# Nanobody design against a bacterial methyltransferase DNA-binding domain

The target was a bacterial protein containing a methylated-DNA-[protein]-cysteine S-methyltransferase DNA-binding domain, and the binder was a nanobody.

Target sequence: MSGPLYESIYRLVRQVPPGKVVTYGQVARVVGGCSARMVGFAMAALQEGMNVPWQRVINAKGRISPHGFGYGSALQKQLLEEEGIIFRPDGSIDFDVYGWLPAESFYREE

Starting nanobody: DVQLVESGGGLVQPGGSLRLSCAASGFIDELEFMGWFRQAPGKEREFIGAILLAGGEIFYAVSVKGRFTISRDNSKNTLYLQMNSLRPEDTAVYYCAAAGEEADEVDDSDYYWGQGTLVTVSS

Computed backbone of the complex, before any changes:
């Protein structure tokens, strides 16, 4: 189940526009058949050249994960700031401003 | 309550191998995953790999893929990390981690953690 599920996770995350974010749980709910932890593990498994914007996936508290799935929390923050995201003083991201809602048509992926 | 106890750390030369073990006890039937993290001095804790306990799917961080292998023995509730082709940059304290379905998926505040086992890769 990891092969097609990985592809679905990556395909959804590729749709997140610059300057927008989603949560691990949100991705998991849209893709189905996986947990938020599997989404995090999938981001950690990314290889260079796969063109998945892993930096746009944050935790349910609106924060970058402290243990840093993927390529580390400092890089993730830098990339999001370059995309125009402004972090609150406590390190959280205002999901009302920067949150992205996947299109409902994703459930019918070909 | 879940208790995790790591073992198998030590000093090894570059190119060498070690096998780490993590014994789980307590209310382990509720766990969703078990996995390995590491922390080098002055760096943040890094995900290494994990196994989903229901389906047996295994995930590896890119930095260790092809060199490290996760396996487990369900009869002993033990998770293993086989580390081959070790490099000096693999030097770290290695932690076993686990969580149930209701834990925060990436905040790790709800994870169970072992106390860690030190791996030193040095000539």
């Amino acid at each position: 189940m990891s092969g097609p599920l990985y592809e679905s996770i990556y395909r959804l995350v590729r749709q997140v526009p610059p300057g927008k974010v989603v949560t691990y749980g949100q991705v998991a709910r849209v893709v189905g058949g996986c947990s938020a932890r599997m989404v995090g593990f999938a981001m950690a498994a990314l290889q260079e050249g796969m063109n998945v914007p892993w930096q746009r996936v944050i935790n349910a508290k609106g924060r970058i994960s402290p243990h840093g799935f993927g390529y580390g929390s400092a890089l993730q923050k830098q990339l999001l700031e370059e995309e125009g995201i402004i972090f609150r003083p406590d390190g959280s991201i205002d999901f009302d401003v920067y949150g992205w809602l996947p299109a409902e048509s994703f459930y019918r992926e070909e | 309550d879940v208790q995790l106890v790591e073992s198998g750390g030590g000093l090894v030369q570059p190119g060498g191998s070690l096998r780490l073990s993590c014994a789980a006890s307590g209310f382990i039937d509720e766990l969703e995953f078990m996995g390995w993290f590491r922390q080098a001095p002055g760096k943040e804790r890094e995900f290494i790999g994990a196994i989903l306990l229901a389906g047996g799917e295994i995930f590896y961080a890119v930095s260790v893929k092809g060199r490290f292998t996760i396996s487990r023995d369900n009869s002993k509730n033990t998770l293993y990390l086989q580390m081959n082709s070790l490099r000096p940059e693999d030097t770290a304290v290695y932690y076993c981690a686990a969580a149930g379905e209701e834990a925060d998926e990436v905040d790790d505040s709800d994870y169970y953690w072992g106390q860690g086992t030190l791996v030193t890769v040095s000539s």

The target's site combined a hydrophobic patch (Tyr6, Met38, Phe41), the basic residues Arg37 and Lys61, and a loop carrying Ser65, His67 and Phe69. Numbering here runs sequentially along each chain and follows no antibody scheme.

All structures and binding effects were computed, and none was measured. Each variant was built on the best design so far, called the parent sequence.

## 1. E32Q/E105W

With E32Q/E105W in place, predicted binding fell sharply. Binder Glu32 in CDR1 had hydrogen-bonded to target Ser35 and formed a salt bridge with target Arg37, while Glu105 in CDR3 had only grazed the surface. The variant could not be placed reliably. Lost charge or added bulk may have been responsible, and neither swap was kept.

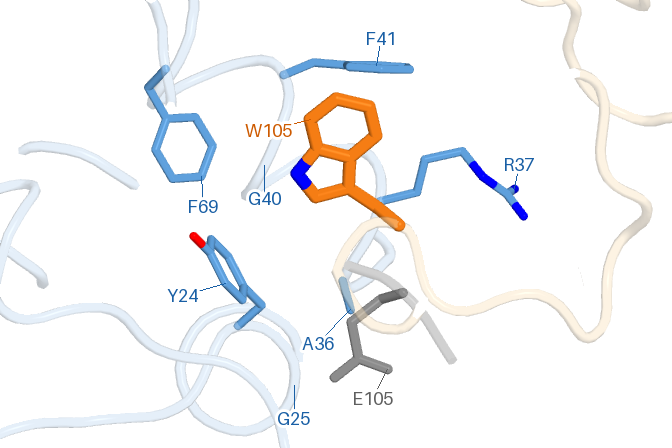
E105W beside target Ala36, Arg37 and Phe41, with the old side chain gray, the new one orange and target residues blue. Each close-up shows one of several predicted models, with close polar atoms joined by dashes; the text goes by what most predictions agree on, which may be fewer bonds.

## 2. A50M/F59E

Against the parent sequence, A50M/F59E likely lost heavily on predicted binding. Both CDR2 residues had rested against target Phe41, and binder Phe59 also against target Tyr6. No dependable complex emerged. Methionine may have crowded the patch, while glutamate put a charge where an aromatic ring had fitted.

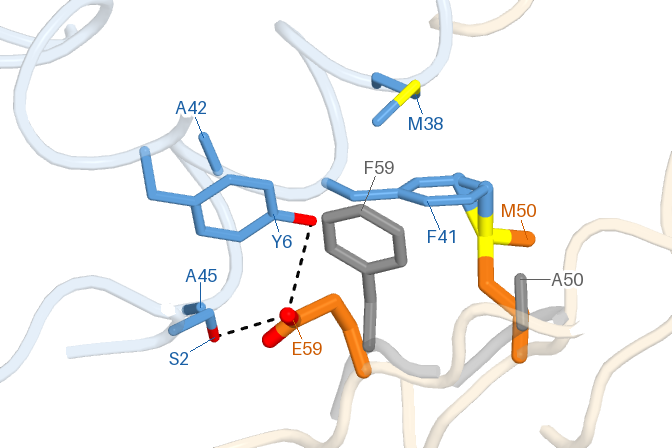
A50M/F59E beside target Tyr6, Met38 and Phe41.

## 3. E105D/D108E/S109D

Versus the parent sequence, the E105D/D108E/S109D variant was predicted to be the stronger binder. In CDR3, the shorter Asp105 turned a glancing contact into hydrogen bonds with target Thr23 and the Gly25 backbone. The longer Glu108 stayed against target His67 and hydrogen-bonded to target Asn59 and Ser65. Binder Asp109 formed a salt bridge with target Lys61, which serine had only brushed.

Binder Val106 also gained a backbone hydrogen bond with target Ala60. Any of the swaps could have contributed, and all were carried forward.

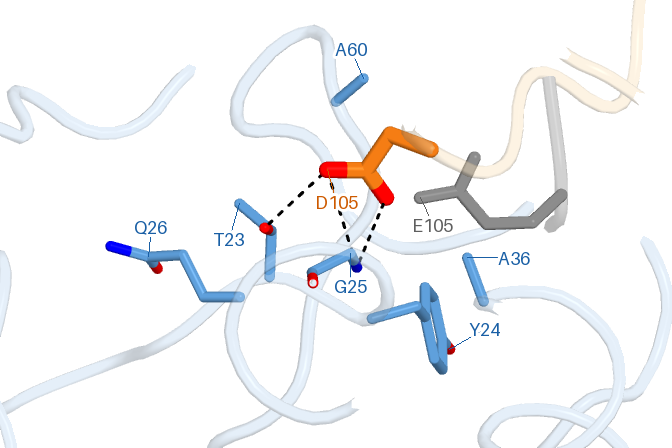
E105D beside target Thr23, Gly25 and Ala60, with the old binder laid onto the new pose.

## 4. G100Q/E102G

With G100Q/E102G in place, predicted binding rose sharply. Binder Gln100 kept the backbone hydrogen bond that glycine had made to target Arg37, while Gly102 gave up glutamate's packing and salt bridge with that arginine. The contacts did not explain the gain, although relocating a flexible glycine may have suited the shape of CDR3. Both swaps joined the parent sequence.

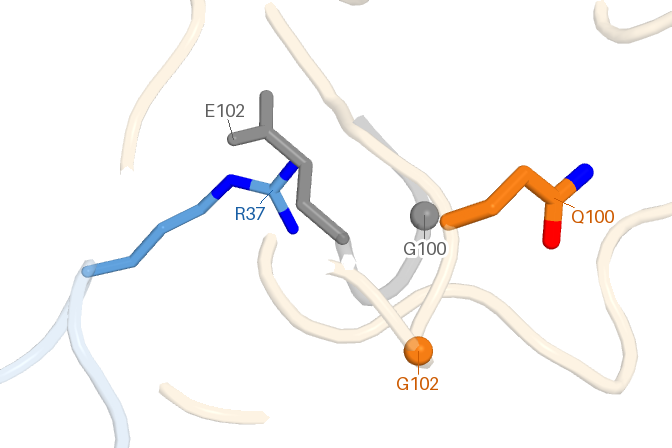
G100Q/E102G beside target Arg37.

## 5. L52I/A54S

Against the parent sequence, L52I/A54S likely won on predicted binding. In CDR2, Ile52 covered target Met38 and Phe41 as leucine had, and position 54 still made no lasting contact. Framework Arg45 gained a backbone hydrogen bond with target Gly68, while binder Glu57 let go of target Tyr6. The cause of the gain was unclear, and both swaps were carried forward.

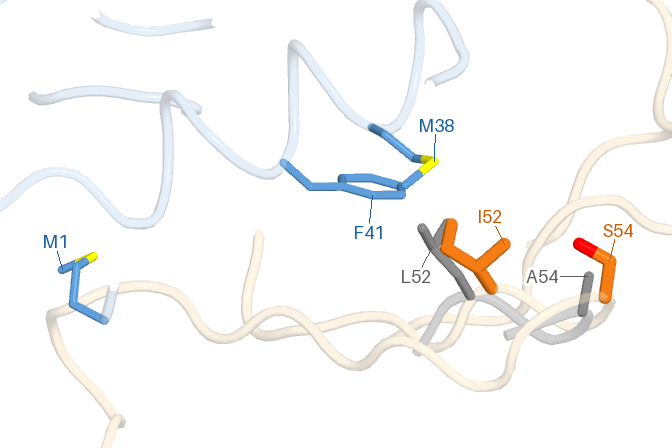
L52I/A54S beside target Met1, Met38 and Phe41.

## 6. E32R/F59Y

Versus the parent sequence, the E32R/F59Y variant was modelled as much the weaker binder. Binder Arg32 lost glutamate's hold on target Ser35 and Arg37, plausibly through charge repulsion. Binder Tyr59 still met target Tyr6 and Phe41, but no longer Met38 or Ala42. The parent sequence stayed unchanged.

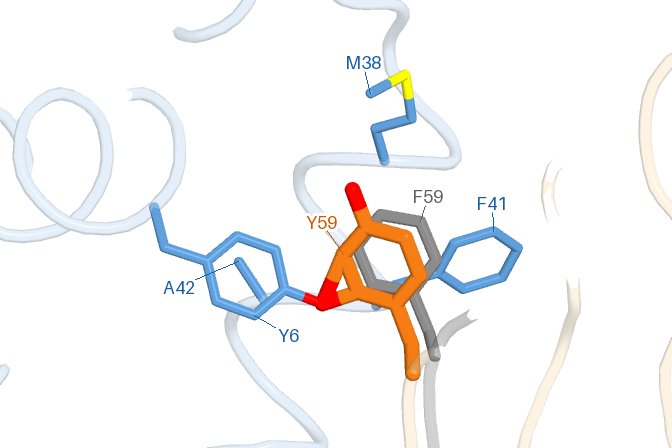
F59Y among target Tyr6, Met38, Phe41 and Ala42.

## 7. V106T/Y111F

With V106T/Y111F in place, computed binding dropped steeply. In CDR3, Phe111 lay against target Arg37 as tyrosine had. Binder Thr106 kept valine's packing with target Tyr24, Ala36 and Arg37 but lost the backbone bond to Ala60. Neighbouring binder Asp105 lost its hydrogen bonds too, suggesting that the loop had shifted.

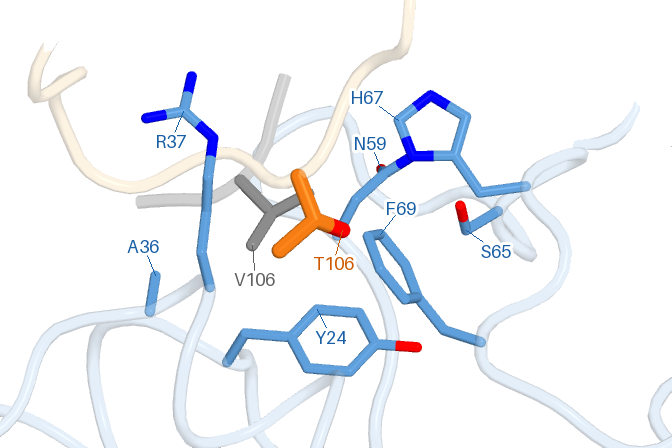
V106T among target Tyr24, Ala36, Arg37 and Phe69.

## 8. F33L/D107M

Against the parent sequence, F33L/D107M was predicted to lose by a wide margin. Leu33 in CDR1 still touched target Arg37 and Phe41, though binder Ile52 came away from the latter. Met107 in CDR3 stayed against target Lys61 but could not replace aspartate's salt bridge. Either looser packing or the missing charge could have mattered.

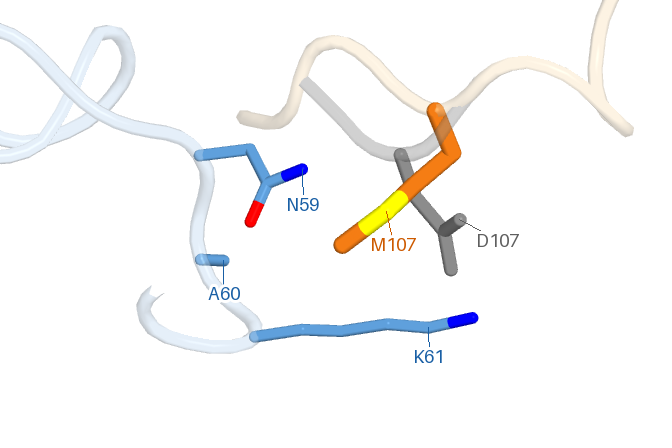
D107M beside target Asn59, Ala60 and Lys61.

## 9. F59Q/V106F/Y111R

Versus the parent sequence, the F59Q/V106F/Y111R variant was expected to bind far more weakly. It had no trustworthy bound arrangement, so explanations were tentative. Glutamine removed a ring from the hydrophobic patch, phenylalanine may have overfilled valine's space by target Tyr24, and arginine added positive charge where tyrosine had met target Arg37.

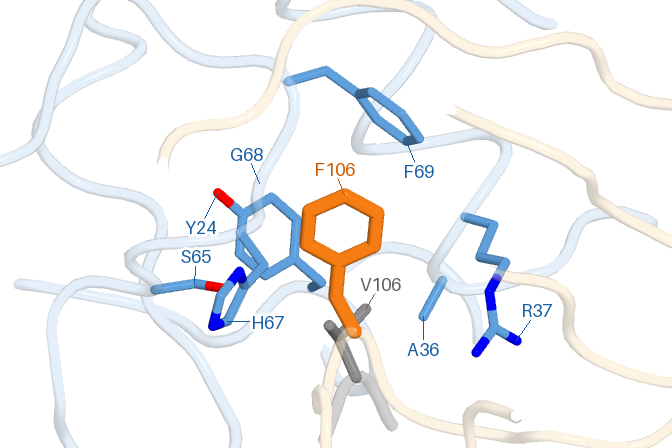
V106F among target Tyr24, Arg37, His67 and Phe69.

## 10. A103V/D110G

With A103V/D110G in place, predicted binding fell a long way. Both CDR3 positions had only skimmed target Arg37. Valine now packed against it, and glycine made no stable contact. Binder Glu32 stopped packing against that arginine and framework Glu44 lost contacts with target Ser73, so the cost may have been indirect.

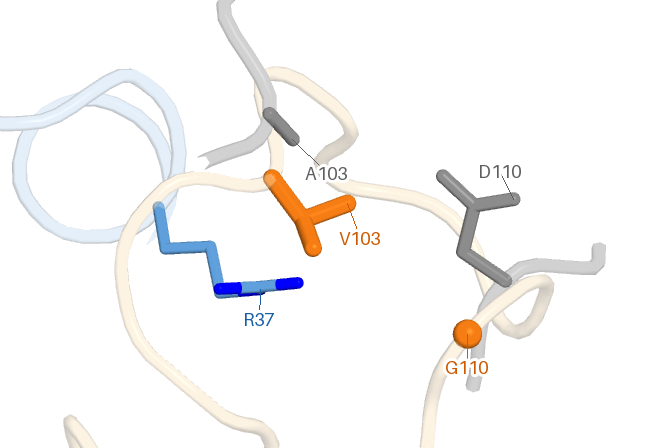
A103V/D110G beside target Arg37.

## 11. I58L/V106P

Against the parent sequence, I58L/V106P likely lost badly on modelled binding. In CDR2, position 58 went from a faint contact with target Tyr6 to a backbone hydrogen bond. Binder Pro106 preserved valine's packing but not its backbone bond to target Ala60. Proline lacks an amide hydrogen and restricts the backbone, either of which could explain that loss.

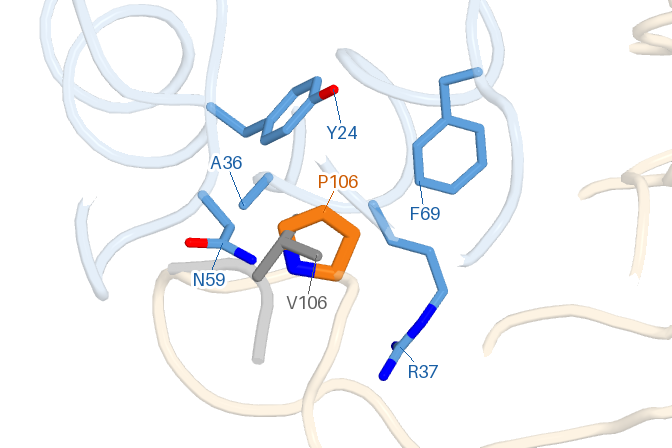
V106P among target Tyr24, Ala36, Arg37 and Phe69.

## 12. F59S/D107R

Versus the parent sequence, the F59S/D107R variant was predicted to be a far weaker binder. No convincing complex was found. Serine was probably too small and polar to replace the ring against target Tyr6, Met38, Phe41 and Ala42, and arginine reversed a charge that had paired with target Lys61.

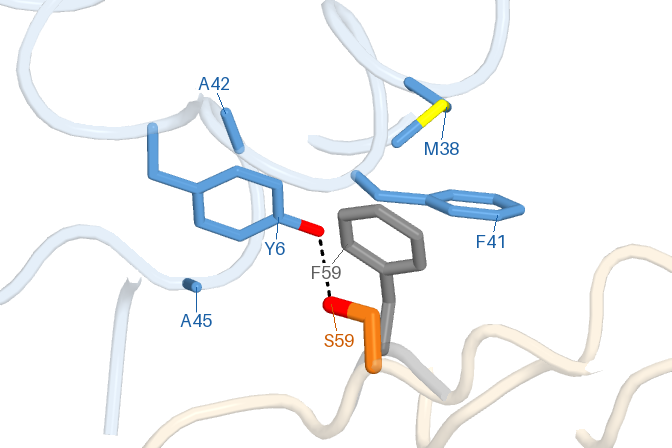
F59S beside target Tyr6, Met38, Phe41 and Ala42.

## 13. A50S/I52W/D105L

With A50S/I52W/D105L in place, expected binding fell steeply. The nanobody's placement became uncertain. Binder Ala50 and Ile52 had both lain against target Phe41, where a hydroxyl or a large ring may have fitted poorly. Leucine also had no side-chain oxygen to take over aspartate's bonds to target Thr23 and Gly25.

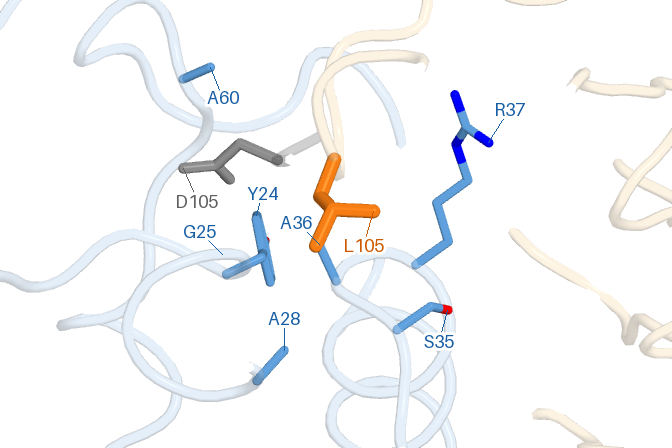
D105L near target Tyr24, Gly25 and Ala60, with the variant laid onto the earlier design's pose.

## 14. E32M/D105Q

Against the parent sequence, E32M/D105Q likely lost heavily on computed binding. Binder Met32 kept none of glutamate's contacts with target Ser35 and Arg37. Binder Gln105 lost the bonds to target Thr23 and Gly25 and merely brushed Ala36 and Ala60. Two acidic anchors went together, so their costs could not be separated.

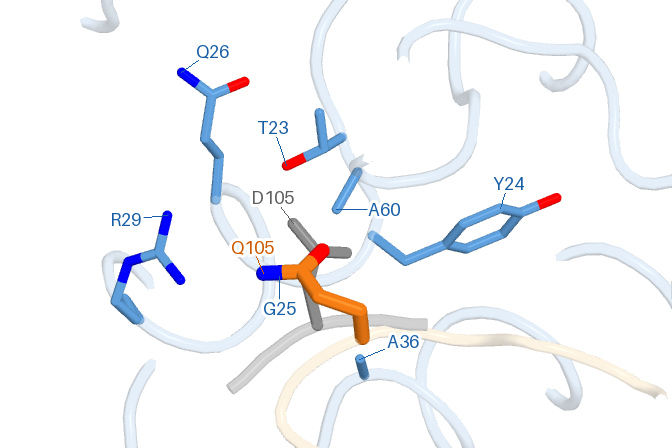
D105Q near target Thr23, Gly25, Ala36 and Ala60.

## 15. A99G/D105S

Versus the parent sequence, the A99G/D105S variant was modelled as a much weaker binder. CDR3 position 99 remained at the fringe of target Arg37. Binder Ser105 traded aspartate's bonds to target Thr23 and Gly25 for a backbone bond to Arg37. Binder Val106 lost its bond to target Ala60, consistent with a displaced loop.

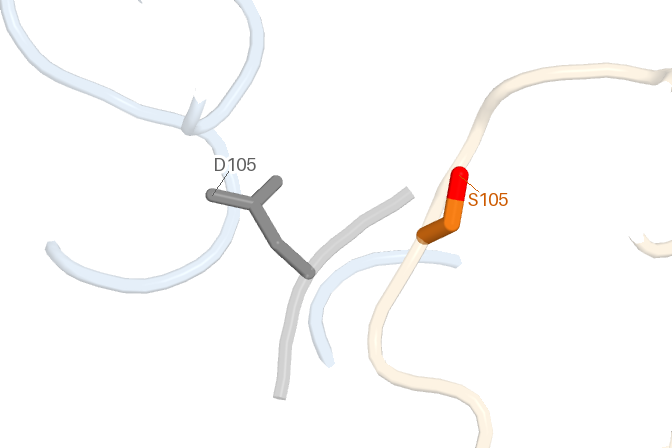
D105S with the old binder laid onto the new pose and no target residue close enough to draw.

## 16. D105S/D109E

With D105S/D109E in place, predicted binding dropped sharply. Binder Glu109 preserved the salt bridge to target Lys61, while Ser105 again left target Thr23 and Gly25 for a backbone bond to Arg37. The repeated pattern pointed toward serine as the cause, without isolating it.

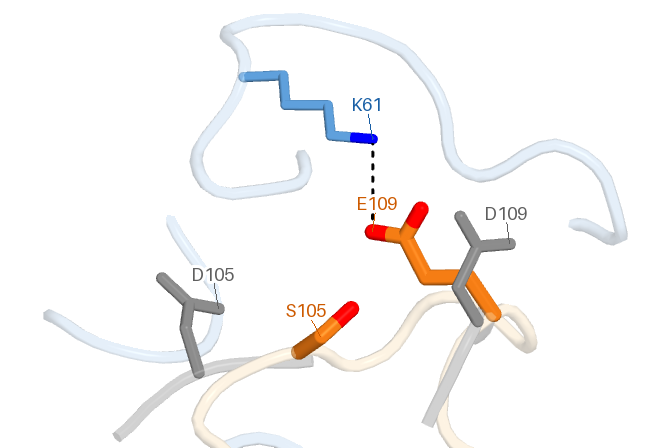
D105S/D109E with target Lys61, the old binder laid onto the new pose.

## 17. I58L/D105S

Against the parent sequence, I58L/D105S was predicted to lose by a large margin. Binder position 58 stayed peripheral near target Tyr6. Binder Ser105 made the same exchange as before, and Asp107 lost its salt bridge to target Lys61. Similar results with different partner swaps strengthened the inference that aspartate held CDR3 in position.

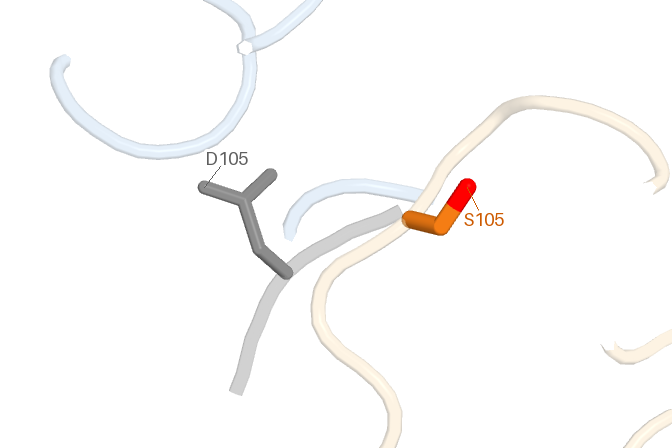
D105S with the old binder overlaid on the new pose and no target residue within drawing range.

## 18. F59Y/Q100E

Versus the parent sequence, the F59Y/Q100E variant was expected to be much the weaker binder. Binder Glu100 kept the backbone bond to target Arg37. As in variant 6, binder Tyr59 lacked phenylalanine's contact with target Met38, and binder Asp105 lost its bond to target Thr23. The added hydroxyl may have altered the fit, though the new charge could also have contributed.

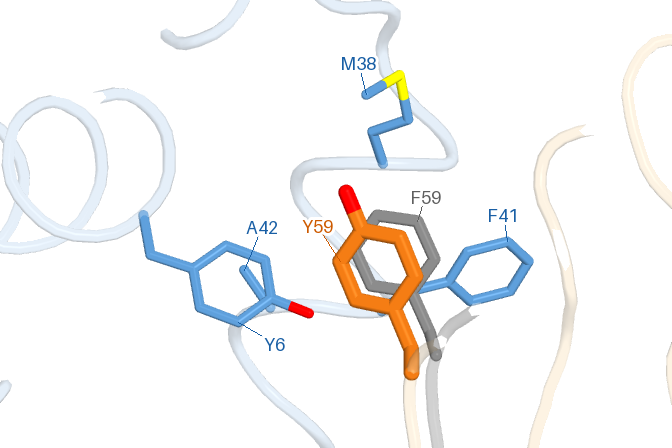
F59Y beside target Tyr6, Met38, Phe41 and Ala42.

## 19. E30S/E108P/D109E

With E30S/E108P/D109E in place, predicted binding fell. CDR1 position 30 made no lasting contact before or after. Binder Pro108 stayed against target Pro66 and His67 but lost glutamate's hydrogen bonds to Asn59 and Ser65. Unlike in variant 16, binder Glu109 did not pair with target Lys61. These missing polar contacts, along with those lost by binder Asp105, plausibly explained the decline.

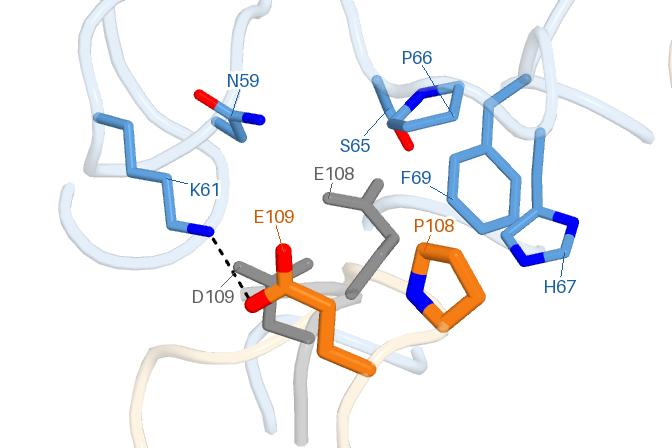
E108P/D109E near target Asn59, Lys61, Ser65, Pro66 and His67.

## The final design

The best design was variant 5, which carried L52I/A54S/G100Q/E102G/E105D/D108E/S109D. Its interface was modelled with confidence, and it was predicted to bind far better than the starting nanobody.

Final sequence: DVQLVESGGGLVQPGGSLRLSCAASGFIDELEFMGWFRQAPGKEREFIGAIILSGGEIFYAVSVKGRFTISRDNSKNTLYLQMNSLRPEDTAVYYCAAAQEGADDVDEDDYYWGQGTLVTVSS

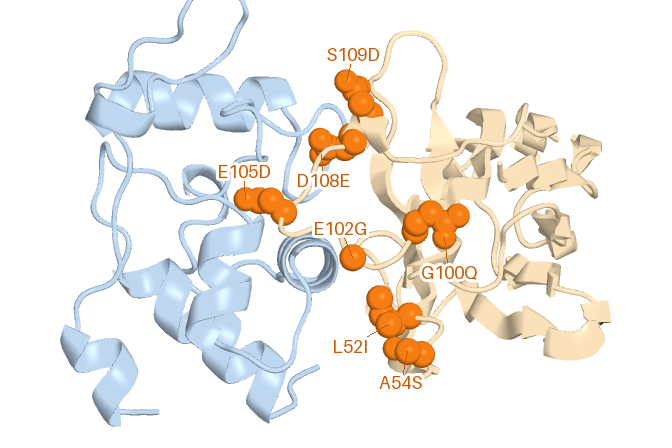
The final complex, with the target pale blue, the binder pale orange and side chains that differ from the start as orange spheres.

## What this target wants from a binder

Swaps always came in groups, so preferences at single positions remained inferences. The predictions favored precisely placed acids on the binder: Glu32 at target Ser35 and Arg37, Asp105 at target Thr23 and Gly25, Glu108 at target Asn59 and Ser65, and Asp107 and Asp109 at target Lys61. More negative charge was not always better, since the largest predicted gain came with Gln100 and Gly102, which removed a salt bridge.

Over the target's hydrophobic patch, the predictions favored binder Phe33 and Phe59, a small Ala50 and an aliphatic Ile52, alongside the unchanged framework Phe47. Compact binder Val106 suited the space by target Tyr24 while keeping its backbone bond to target Ala60.

They disfavored variants that neutralized or reversed the acids at binder positions 32 and 107, put polar groups at 59, added bulk at 50 or 52, or replaced Asp105 or Val106, even with similar side chains.